# An antibody Fv against an anti-anti-sigma factor

The target is an anti-anti-sigma factor from Gammaproteobacteria, possibly a single domain of the full protein.

Target sequence: MRPGQILVADHAGVYVIKMVGDVRLTLCISFDQFIDTMFSRDDFCDVMFDLSEAEAIDSTTLGLMAKIALQGREEKGITPVIFSNNDSINRLLQTMGFQEIFTIVSDLEAPVQPEQPLAMDATEEQQVKEKVIEAHKILMGLNQDNRETFRNLVKMLEER

Starting Fv: VH: QVQLKESGPGLVAPSQSLSITCTVSGFSSSLYFDNWIRQPPGKGLEWLGMIGSFGDLFYNSALKSRLSITKDNSKSQVFLKMNSLQTDDTARYYCARTPGYSPTALVMQYWGQGTLVTVSA VL: DIQMTQTTSSLSASLGDRVTISCRASHDIRRDLNWYQQKPDGTLKLLIYYASRLYSGVPSRFSGSGSGTDYSLTISNLEQEDVATYFCQQSDDVPWTFGGGTKLEIK

Structure prediction before any mutation:
């Protein structure tokens, strides 16, 4: 399984986020910082995800993707597109309820190839744990099934 | 694929301490909880406690004063220590991993084969 | 602590039968109920989680149901490989607790 990467680029205010390999929470701090930067740009108008080379995506990363969709809808009135052609990834997206907050397509080419990987920061475990909690609370907010699935995980992580 | 293996002492004298190691391989997620469970011969399963990938500790309150669960993430190992053993601590001891992601969050999905520990004079 | 009760400790049935194993919690566990199979050699594996969700690779003849405090595991069309002890386990609140187990034998 390939090491996980998140590659980013923008083209005229349209951001493309590409996920490659086994994307894990070790990237969650850098990804969250990128989210803040992207939404702060005056020229930001849309975002899409290219999951065509993703082999696995953990639930923390899924929660941060959901953060983008919810913030994009609230602040810009957009519904981001996910390009995915892998049955395993597609089933994961449906299980999380992502069809409700994204437009998921299986046969669309990305308009640009992202080349710049997000850095894997040296991170304190507490910062990562706080981000994991945040991401799972976002997933819990999407529907009742997610709320029931993750409520005890969040409870356990919030206890010291 | 994912494998858990317990390694323990086999035979221990009463009043001594038990130390068991669980070694995990083939698992790539960074969010999980590792559980310890025991089963006395001919009896049911008893959860002893768990440690999360971030170090969060939870113990069975009935046994808490005698238990210590620790880990070494660099070696993918989890350790169980139990003090003041008595003959009724004779059991098969299992480790089990709970992935912290959907759809099996907080469910003991992967189990070791268990290691028998006999407490006898 | 949440007590889990399996009132039937052993059960004999014939190949092809339909069997139901009951599990009761002392408190509402909000469907945080899992079922495990323990083979005679001591090997444990997950069958059902969240009361009714079938774990990957588990035969569809296994099913779970229930809510609140009352739960059950049903095995349809019993096969020889189903000879095992079945445990329910709650994951609603620590400490995680198991039922006493139900040993299933083939006549």
């Amino acid at each position: 399984m390939r090491p996980g990467q998140i590659l980013v680029a923008d083209h005229a205010g349209v951001y493309v986020i590409k996920m490659v390999g086994d994307v894990r929470l070790t990237l969650c701090i850098s990804f969250d910082q990128f989210i803040d930067t992207m939404f702060s740009r005056d020229d930001f108008c849309d975002v899409m995800f290219d999951l065509s080379e993703a082999e696995a995506i953990d639930s923390t990363t899924l929660g941060l993707m959901a953060k983008i969709a919810l913030q994009g809808r609230e602040e810009k009135g957009i519904t981001p597109v996910i390009f995915s052609n892998n049955d395993s990834i597609n089933r994961l997206l449906q299980t999380m309820g992502f069809q409700e907050i994204f437009t998921i397509v299986s046969d669309l080419e990305a308009p640009v190839q992202p080349e710049q990987p997000l850095a894997m920061d040296a991170t304190e475990e507490q910062q990562v744990k706080e981000k994991v909690i945040e991401a799972h609370k976002i997933l819990m907010g999407l529907n009742q099934d997610n709320r029931e699935t993750f409520r005890n995980l969040v409870k356990m992580l919030e206890e010291r | 694929q994912v494998q858990l293996k317990e390694s323990g002492p086999g035979l221990v004298a009463p009043s001594q301490s038990l130390s068991i190691t669980c070694t995990v391989s083939g698992f790539s997620s960074s969010l999980y909880f590792d559980n310890w469970i025991r089963q006395p011969p001919g009896k049911g399963l008893e959860w002893l406690g768990m440690i999360g990938s971030f170090g969060d500790l939870f113990y069975n309150s009935a046994l808490k004063s005698r238990l210590s669960i620790t880990k070494d993430n660099s070696k993918s190992q989890v350790f169980l220590k139990m003090n003041s053993l008595q003959t009724d601590d004779t059991a098969r001891y299992y480790c089990a991993r709970t992935p912290g992601y959907s759809p099996t969050a907080l469910v003991m999905q992967y189990w070791g084969q268990g290691t028998l520990v006999t407490v006898s004079a | 602590d949440i007590q889990m009760t399996q009132t039937t400790s052993s059960l004999s049935a014939s190949l092809g039968d339909r069997v139901t194993i009951s599990c009761r919690a002392s408190h509402d566990i909000r469907r945080d109920l899992n079922w495990y199979q323990q083979k005679p050699d001591g090997t444990l594996k997950l069958l059902i989680y969240y009361a009714s969700r079938l774990y990957s690779g588990v035969p569809s003849r296994f099913s779970g149901s229930g809510s609140g405090t009352d739960y059950s595991l049903t095995i349809s069309n019993l096969e020889q490989e189903d000879v095992a002890t079945y445990f329910c386990q709650q994951s609603d609140d620590v400490p995680w607790t198991f039922g006493g187990g139900t040993k299933l034998e083939i006549k």

The site combines a helical surface, hydrophobic at Val128, Val132, Leu153, Met156 and Leu157 and charged at Lys129, Arg151 and Lys155, with a neighbouring stretch around Arg24.

Every structure and binding outcome here is computed, not measured. Numbering is sequential along each chain. Binder residues are introduced as heavy-chain or light-chain, and the residues they contact are always the target's. Each mutant is built on the running best, initially the starting Fv.

## The heavy-chain loops and the hydrophobic surface

Heavy-chain p.Phe33Asn/p.Ser102Pro replaces a CDR-H1 ring lying against target Leu153 and a CDR-H3 serine touching Met96 and Phe150. If these mutations are made, predicted binding is much poorer, and they are dropped. No reliable complex emerges. Asparagine may cover leucine poorly, or proline may distort the loop.

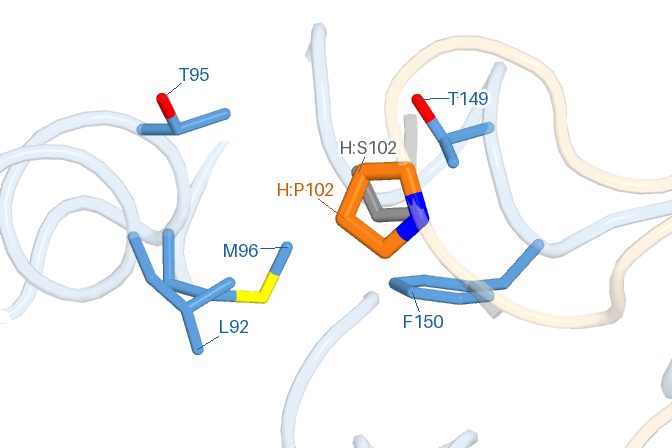
Heavy-chain p.Ser102Pro near target Met96 and Phe150, with the old side chain gray, the new one orange and target residues blue. Dashes in these pictures mark polar contacts in a single prediction; the discussion ignores those that don't recur across predictions.

In CDR-H2, heavy-chain p.Phe54Leu/p.Phe58Tyr changes two rings: Phe54 rests on target Val128, Lys129, Val132 and Leu157, and Phe58 on Met156. This sequence is predicted to bind more loosely and is not kept. Tyr58 retains Met156, hydrogen-bonds to its backbone and reaches Arg160, but Leu54 holds only Lys129. The reduced hydrophobic coverage plausibly outweighs those gains.

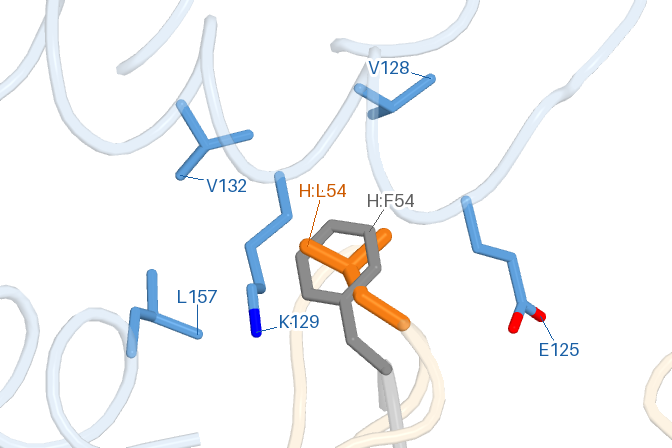
Heavy-chain p.Phe54Leu near target Val128, Lys129, Val132 and Leu157.

Heavy-chain p.Phe54Lys/p.Asp56Leu alters the same Phe54 and the aspartate that forms a salt bridge with target Lys129. Carrying these, the binder is expected to bind far worse than the running best, which stands. Its placement is uncertain, but adding a positive charge beside Lys129 while removing a negative one could be repulsive.

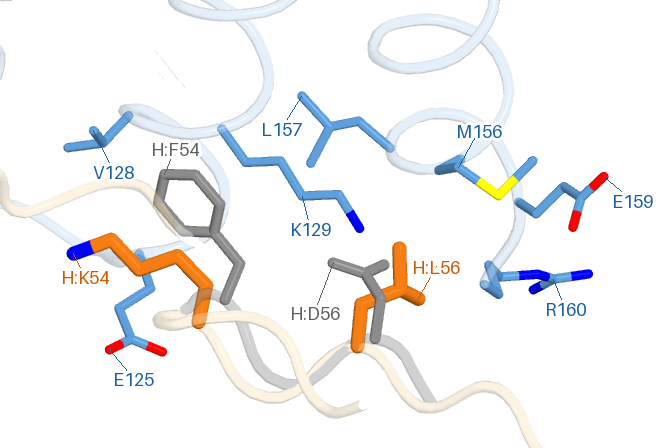
Heavy-chain p.Phe54Lys/p.Asp56Leu laid onto the earlier design's pose, near target Lys129 and Leu157.

Heavy-chain p.Phe58Trp/p.Leu106Gln changes two residues that meet target Met156, with Leu106 in CDR-H3 also touching Asn152 and Leu153. Should they be made, modelled recognition deteriorates sharply, so neither is kept. There is no dependable model of the contacts. Tryptophan may be too bulky, or glutamine too polar for this surface.

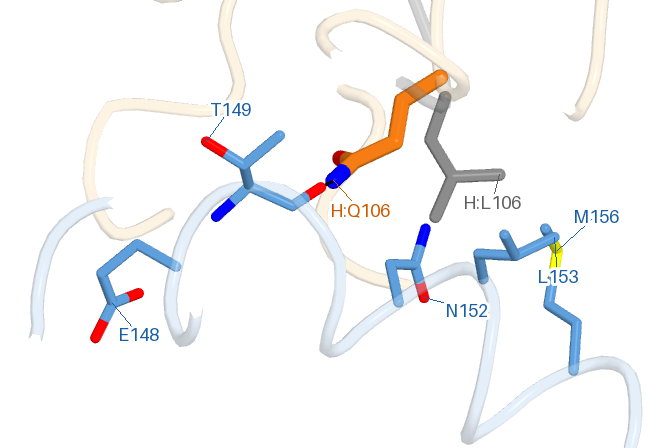
Heavy-chain p.Leu106Gln near target Asn152, Leu153 and Met156.

Heavy-chain p.Ser30Ile/p.Phe33Met/p.Phe54Gln replaces a CDR-H1 serine against target Leu25, the ring on Leu153 and the ring on the Val128–Val132 patch. If these are made, predicted binding is much poorer, and the mutant is discarded. The Fv finds no clear position, perhaps because flexible side chains cannot substitute for broad, rigid rings.

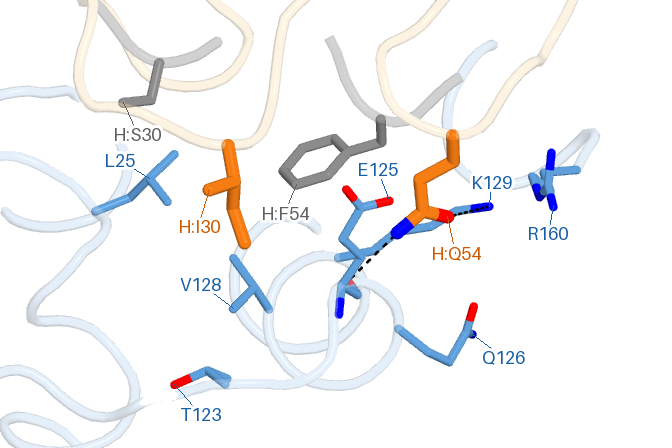
Heavy-chain p.Phe54Gln/p.Ser30Ile near target Leu25, Val128 and Lys129.

## The light chain and the surface around Arg151

Heavy-chain p.Phe33Thr comes with light-chain p.Asp92Asn. Phe33 covers target Leu153, while Asp92 in CDR-L3 pairs with Arg151 and hydrogen-bonds through its backbone to Asn152. This sequence is predicted to bind far more loosely and is set aside. No trustworthy pose results. Threonine's small size or the loss of charge opposite Arg151 could be responsible.

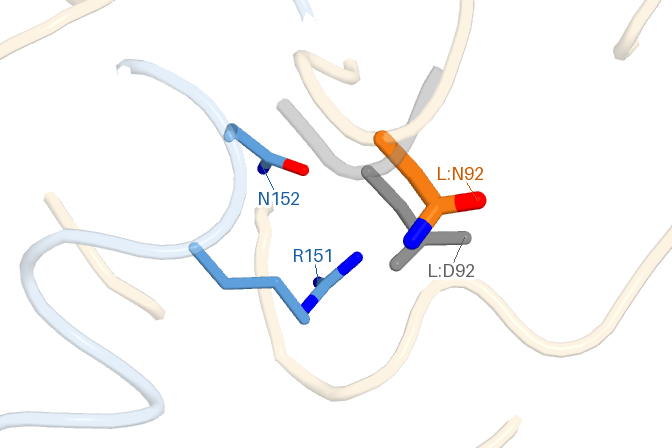
Light-chain p.Asp92Asn near target Arg151 and Asn152.

Heavy-chain p.Phe33Leu and light-chain p.Asp92Leu revisit those contacts with target Leu153, Arg151 and Asn152. Carrying both, the binder is expected to bind far worse than the running best, which stays. The complex is again unresolved. Leucine keeps position 33 hydrophobic, but it lacks a ring and cannot form a salt bridge at 92.

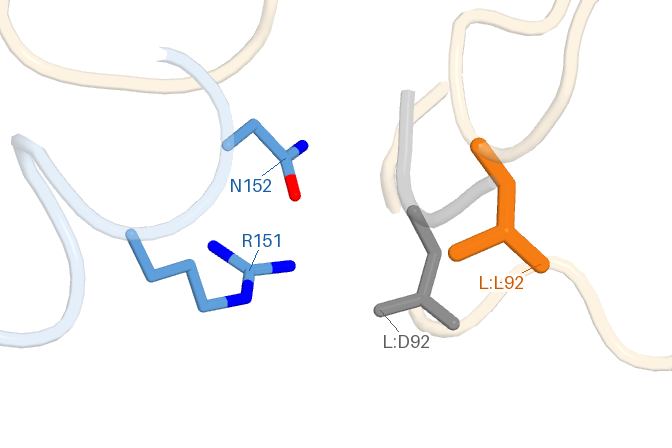
Light-chain p.Asp92Leu near target Arg151 and Asn152.

Heavy-chain p.Ala105Arg changes a CDR-H3 residue touching target Phe150, and light-chain p.Asp92Glu lengthens the partner of Arg151. Should both be made, predicted recognition improves, and this mutant becomes the running best. Arg105 hydrogen-bonds to the Glu148 backbone and lies against Thr149, despite the like charge of nearby Arg151. Glu92 keeps the salt bridge, and light-chain Arg30 gains one with Glu148. The added polar bonds probably outweigh lost contacts with Asp22 and Met96.

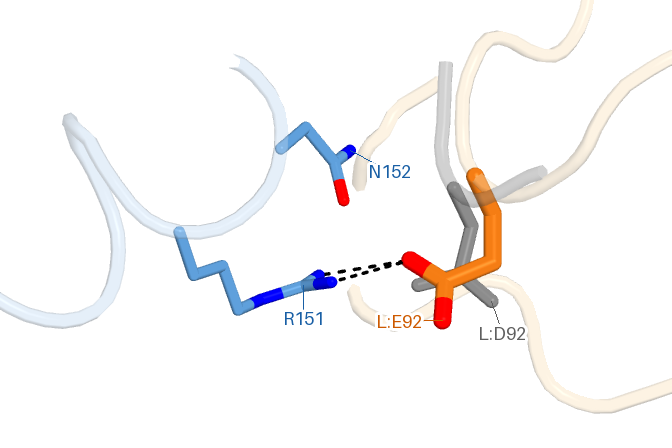
Light-chain p.Asp92Glu near target Arg151 and Asn152.

Heavy-chain p.Phe54Tyr adds a hydroxyl to the ring on the Val128–Val132 patch, now also touching target Glu125. With it, light-chain p.Arg30Asn replaces the CDR-L1 residue that pairs with Glu148 and rests against Arg151. If these are made, predicted binding is much poorer, and both are dropped. Lacking a reliable pose, we can only suspect a poorly accommodated hydroxyl or the missing salt bridge.

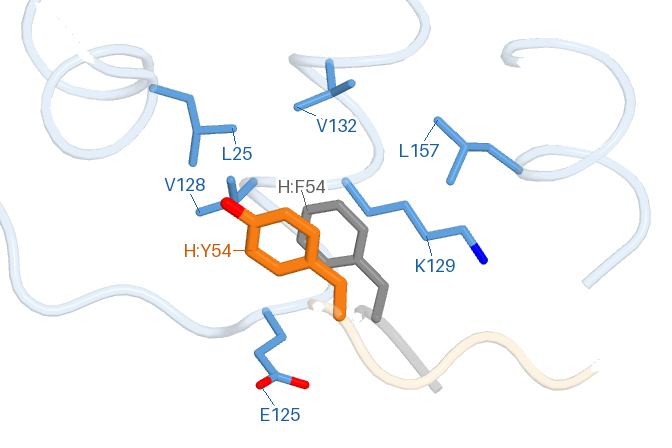
Heavy-chain p.Phe54Tyr near target Glu125, Val128, Val132 and Leu157.

## The heavy-chain loops around the central surface

Heavy-chain p.Asp56Asn/p.Ser102Ala changes the salt-bridge partner of target Lys129 and the serine on Phe150. This sequence is predicted to bind more tightly and becomes the running best. Asn56 hydrogen-bonds to the backbone of Met156 and Leu157, while Ala102 has no persistent contact. Unlike a charged carboxylate, an amide can donate to carbonyls at a helix end, which may be worth more than the salt bridge.

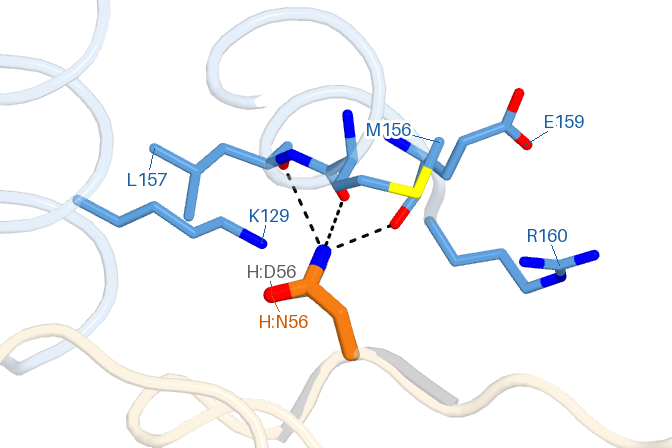
Heavy-chain p.Asp56Asn near target Lys129, Met156 and Leu157.

Heavy-chain p.Ser29Pro/p.Leu31Ile/p.Thr98Val changes a serine grazing target Arg24, a leucine now on Leu153 and Leu157, and a CDR-H3 threonine without stable contact. Carrying these, the binder is expected to bind better than the running best and replaces it. Pro29 makes a backbone hydrogen bond to Arg24 and rests on Thr26, Ile31 meets Val132 and Leu153, and Val98 stays clear of the target. Proline may steady CDR-H1, though no mutation's contribution is isolated.

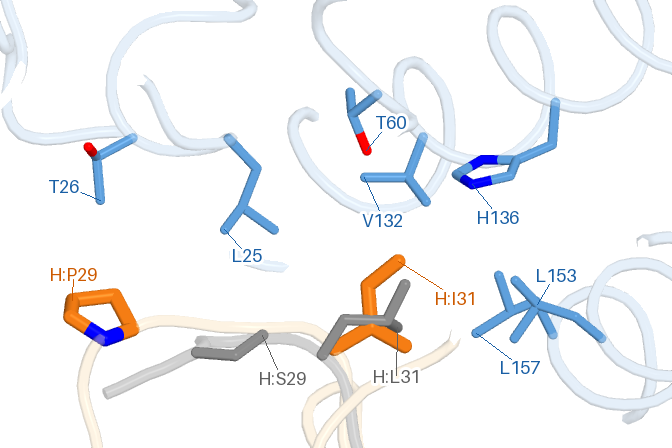
Heavy-chain p.Leu31Ile/p.Ser29Pro near target Thr26, Val132 and Leu153.

Heavy-chain p.Pro29Lys/p.Phe58Met is combined with light-chain p.Arg30Gln. Pro29 holds target Arg24 and Thr26, Phe58 covers Met156 and Glu159, and Arg30 meets Glu148 and Arg151. Should these be made, modelled recognition deteriorates greatly, and the running best stands. Met58 preserves the ring's contacts, but Lys29 disengages and Gln30 only brushes Arg151. Losses at those two positions are the likelier cause.

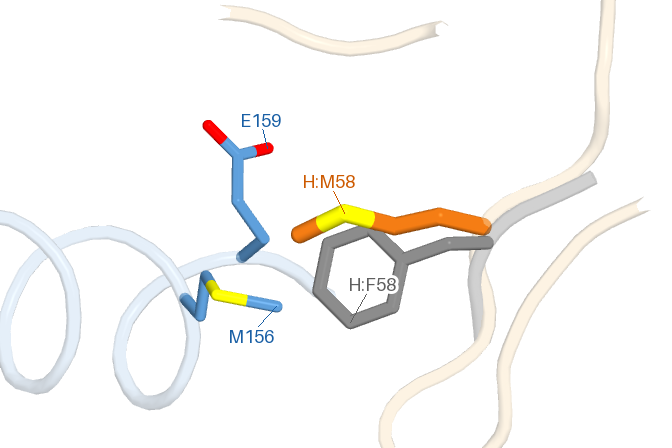
Heavy-chain p.Phe58Met near target Met156 and Glu159.

Heavy-chain p.Pro99Asn/p.Gly100Ile changes two CDR-H3 residues with no consistent target contact. If these are made, predicted binding is better, giving a new running best. Ile100 settles against Leu153, while Asn99 makes no lasting contact. The isoleucine probably adds hydrophobic burial where glycine offers no side chain, although removing proline may also reshape the loop.

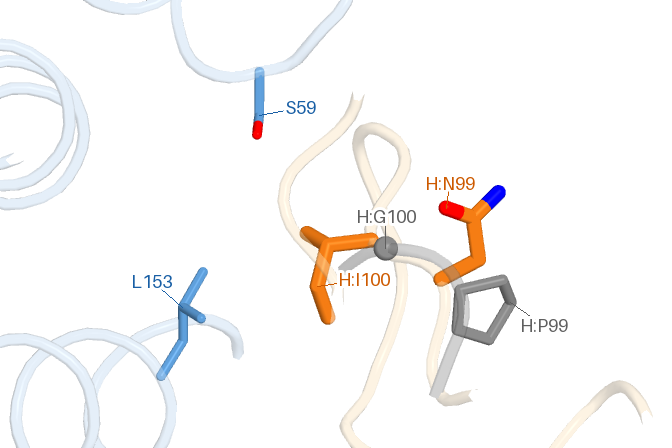
Heavy-chain p.Gly100Ile/p.Pro99Asn near target Ser59 and Leu153.

## CDR-H2 and the Glu125–Val132 face

Heavy-chain p.Ser28Gly/p.Phe54Pro/p.Asn56Asp alters a serine against target Arg24, the ring on the Val128–Val132 patch, and the amide bonded to the backbone of Met156, Leu157 and Glu159. This sequence is predicted to bind far more loosely and is not kept. Gly28 scarcely reaches Arg24, Pro54 touches only Lys129, and Asp56 trades the backbone bonds for the Lys129 salt bridge. That bridge apparently cannot offset the combined losses.

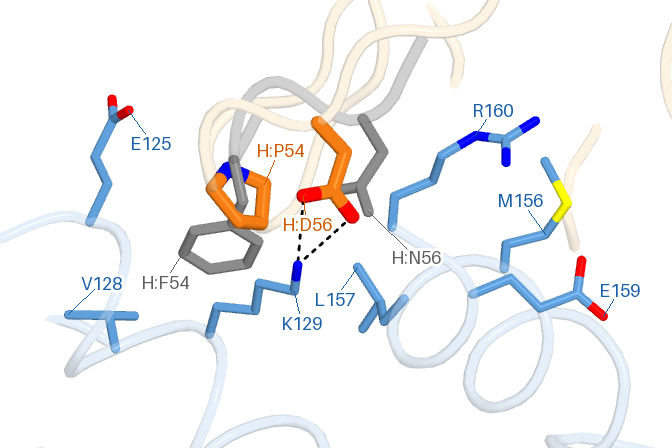
Heavy-chain p.Phe54Pro/p.Asn56Asp near target Val128, Lys129, Met156 and Leu157.

Heavy-chain p.Ser30Val/p.Ser53Arg replaces two marginal contacts, Ser30 with target Arg24 and Leu25, and Ser53 with Glu125. Carrying these, the binder is expected to bind worse than the running best, which stays. Val30 remains marginal, and Arg53 forms a salt bridge with Glu125. However, heavy-chain Pro29 loses its hydrogen bond to Arg24, Ser28 leaves Arg24 and Leu106 leaves Leu153, suggesting a costly shift in fit.

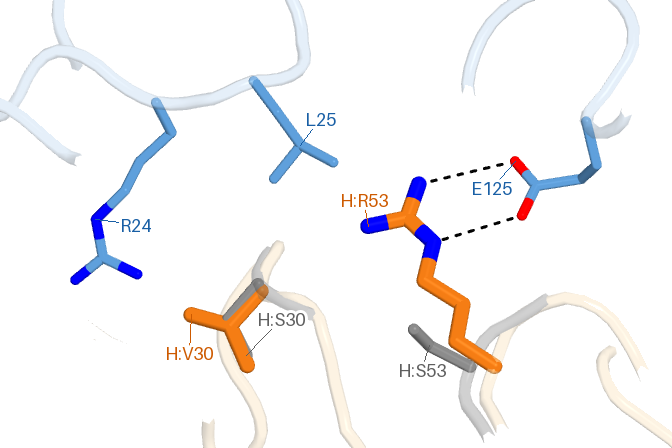
Heavy-chain p.Ser53Arg/p.Ser30Val near target Arg24, Leu25 and Glu125.

Heavy-chain p.Phe54Arg/p.Phe58Thr replaces the rings on the target's Val128–Val132 patch and on Met156 and Glu159, while light-chain p.Trp96Lys changes a CDR-L3 residue with no regular target contact. Should these be made, predicted recognition deteriorates sharply, and they are discarded. No credible pose emerges. Lost aromatic packing and a positive charge near Lys129 are both plausible causes.

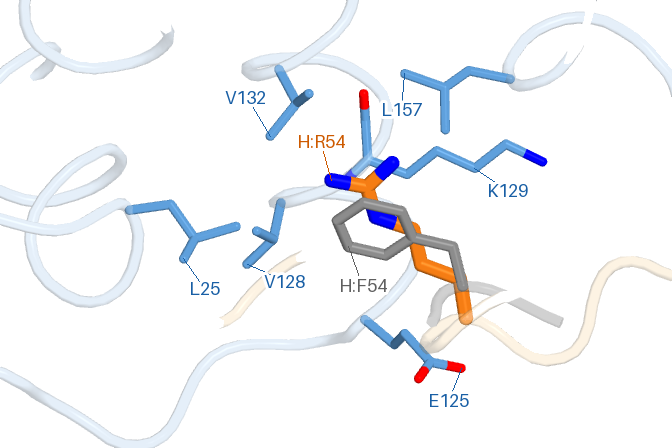
Heavy-chain p.Phe54Arg laid onto the earlier design's pose, near target Val128, Lys129 and Val132.

Heavy-chain p.Phe54Trp/p.Arg105Pro enlarges the ring on the Val128–Val132 patch and replaces the arginine bonded to the target's Glu148 backbone. If these are made, predicted binding is poorer, and the running best stands. Trp54 keeps the old contacts, adds Leu25 and hydrogen-bonds to the Glu125 backbone. Pro105 disengages, and light-chain Asp93 loses its salt bridge with Lys155. The cost may therefore come from proline, leaving tryptophan's own effect open.

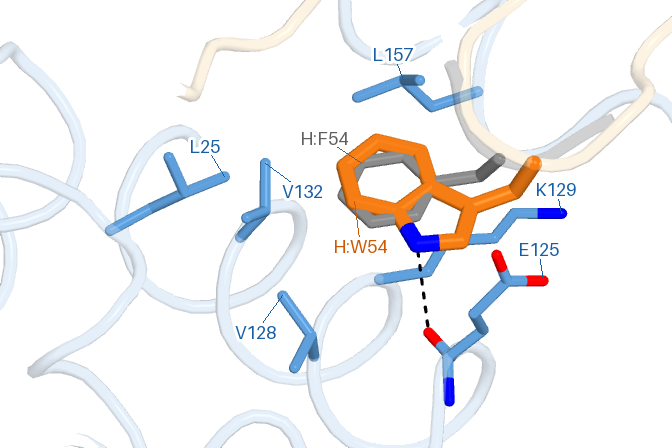
Heavy-chain p.Phe54Trp near target Leu25, Glu125, Val128 and Val132.

## The whole interface

The best design overall carries heavy-chain p.Ser29Pro/p.Leu31Ile/p.Asp56Asn/p.Thr98Val/p.Pro99Asn/p.Gly100Ile/p.Ser102Ala/p.Ala105Arg and light-chain p.Asp92Glu. It is predicted to bind far better than the starting Fv, with a confidently modelled interface.

Final Fv: VH: QVQLKESGPGLVAPSQSLSITCTVSGFSPSIYFDNWIRQPPGKGLEWLGMIGSFGNLFYNSALKSRLSITKDNSKSQVFLKMNSLQTDDTARYYCARVNIYAPTRLVMQYWGQGTLVTVSA VL: DIQMTQTTSSLSASLGDRVTISCRASHDIRRDLNWYQQKPDGTLKLLIYYASRLYSGVPSRFSGSGSGTDYSLTISNLEQEDVATYFCQQSEDVPWTFGGGTKLEIK

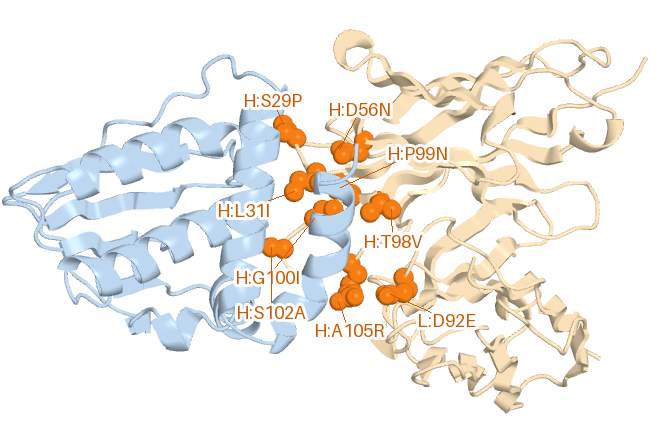
The final complex, with the target pale blue, the binder pale orange and side chains that differ from the start as orange spheres.

Since mutations always come in groups, each positional preference is an inference. The predictions favor hydrophobic cover at the centre: heavy-chain Phe54 and Ile31 on the target's Val128–Val132 patch, and Phe33, Phe58, Ile100 and Leu106 across Leu153 and Met156. Every mutant replacing Phe33 or Phe54 scores worse in prediction, although tryptophan preserves the contacts at 54.

Around that centre, they favor hydrogen bonds to the target backbone from heavy-chain Asn56 and Arg105, with Pro29 beside Arg24 and Thr26. On the light chain, they favor acidic residues at 32, 92 and 93 facing target Arg151 and Lys155, and arginine at 30 facing Glu148.

The changes to avoid, by these predictions, are smaller or polar replacements for the central rings, neutral residues at light-chain 30 or 92, and salt bridges gained at the expense of packing and backbone hydrogen bonds.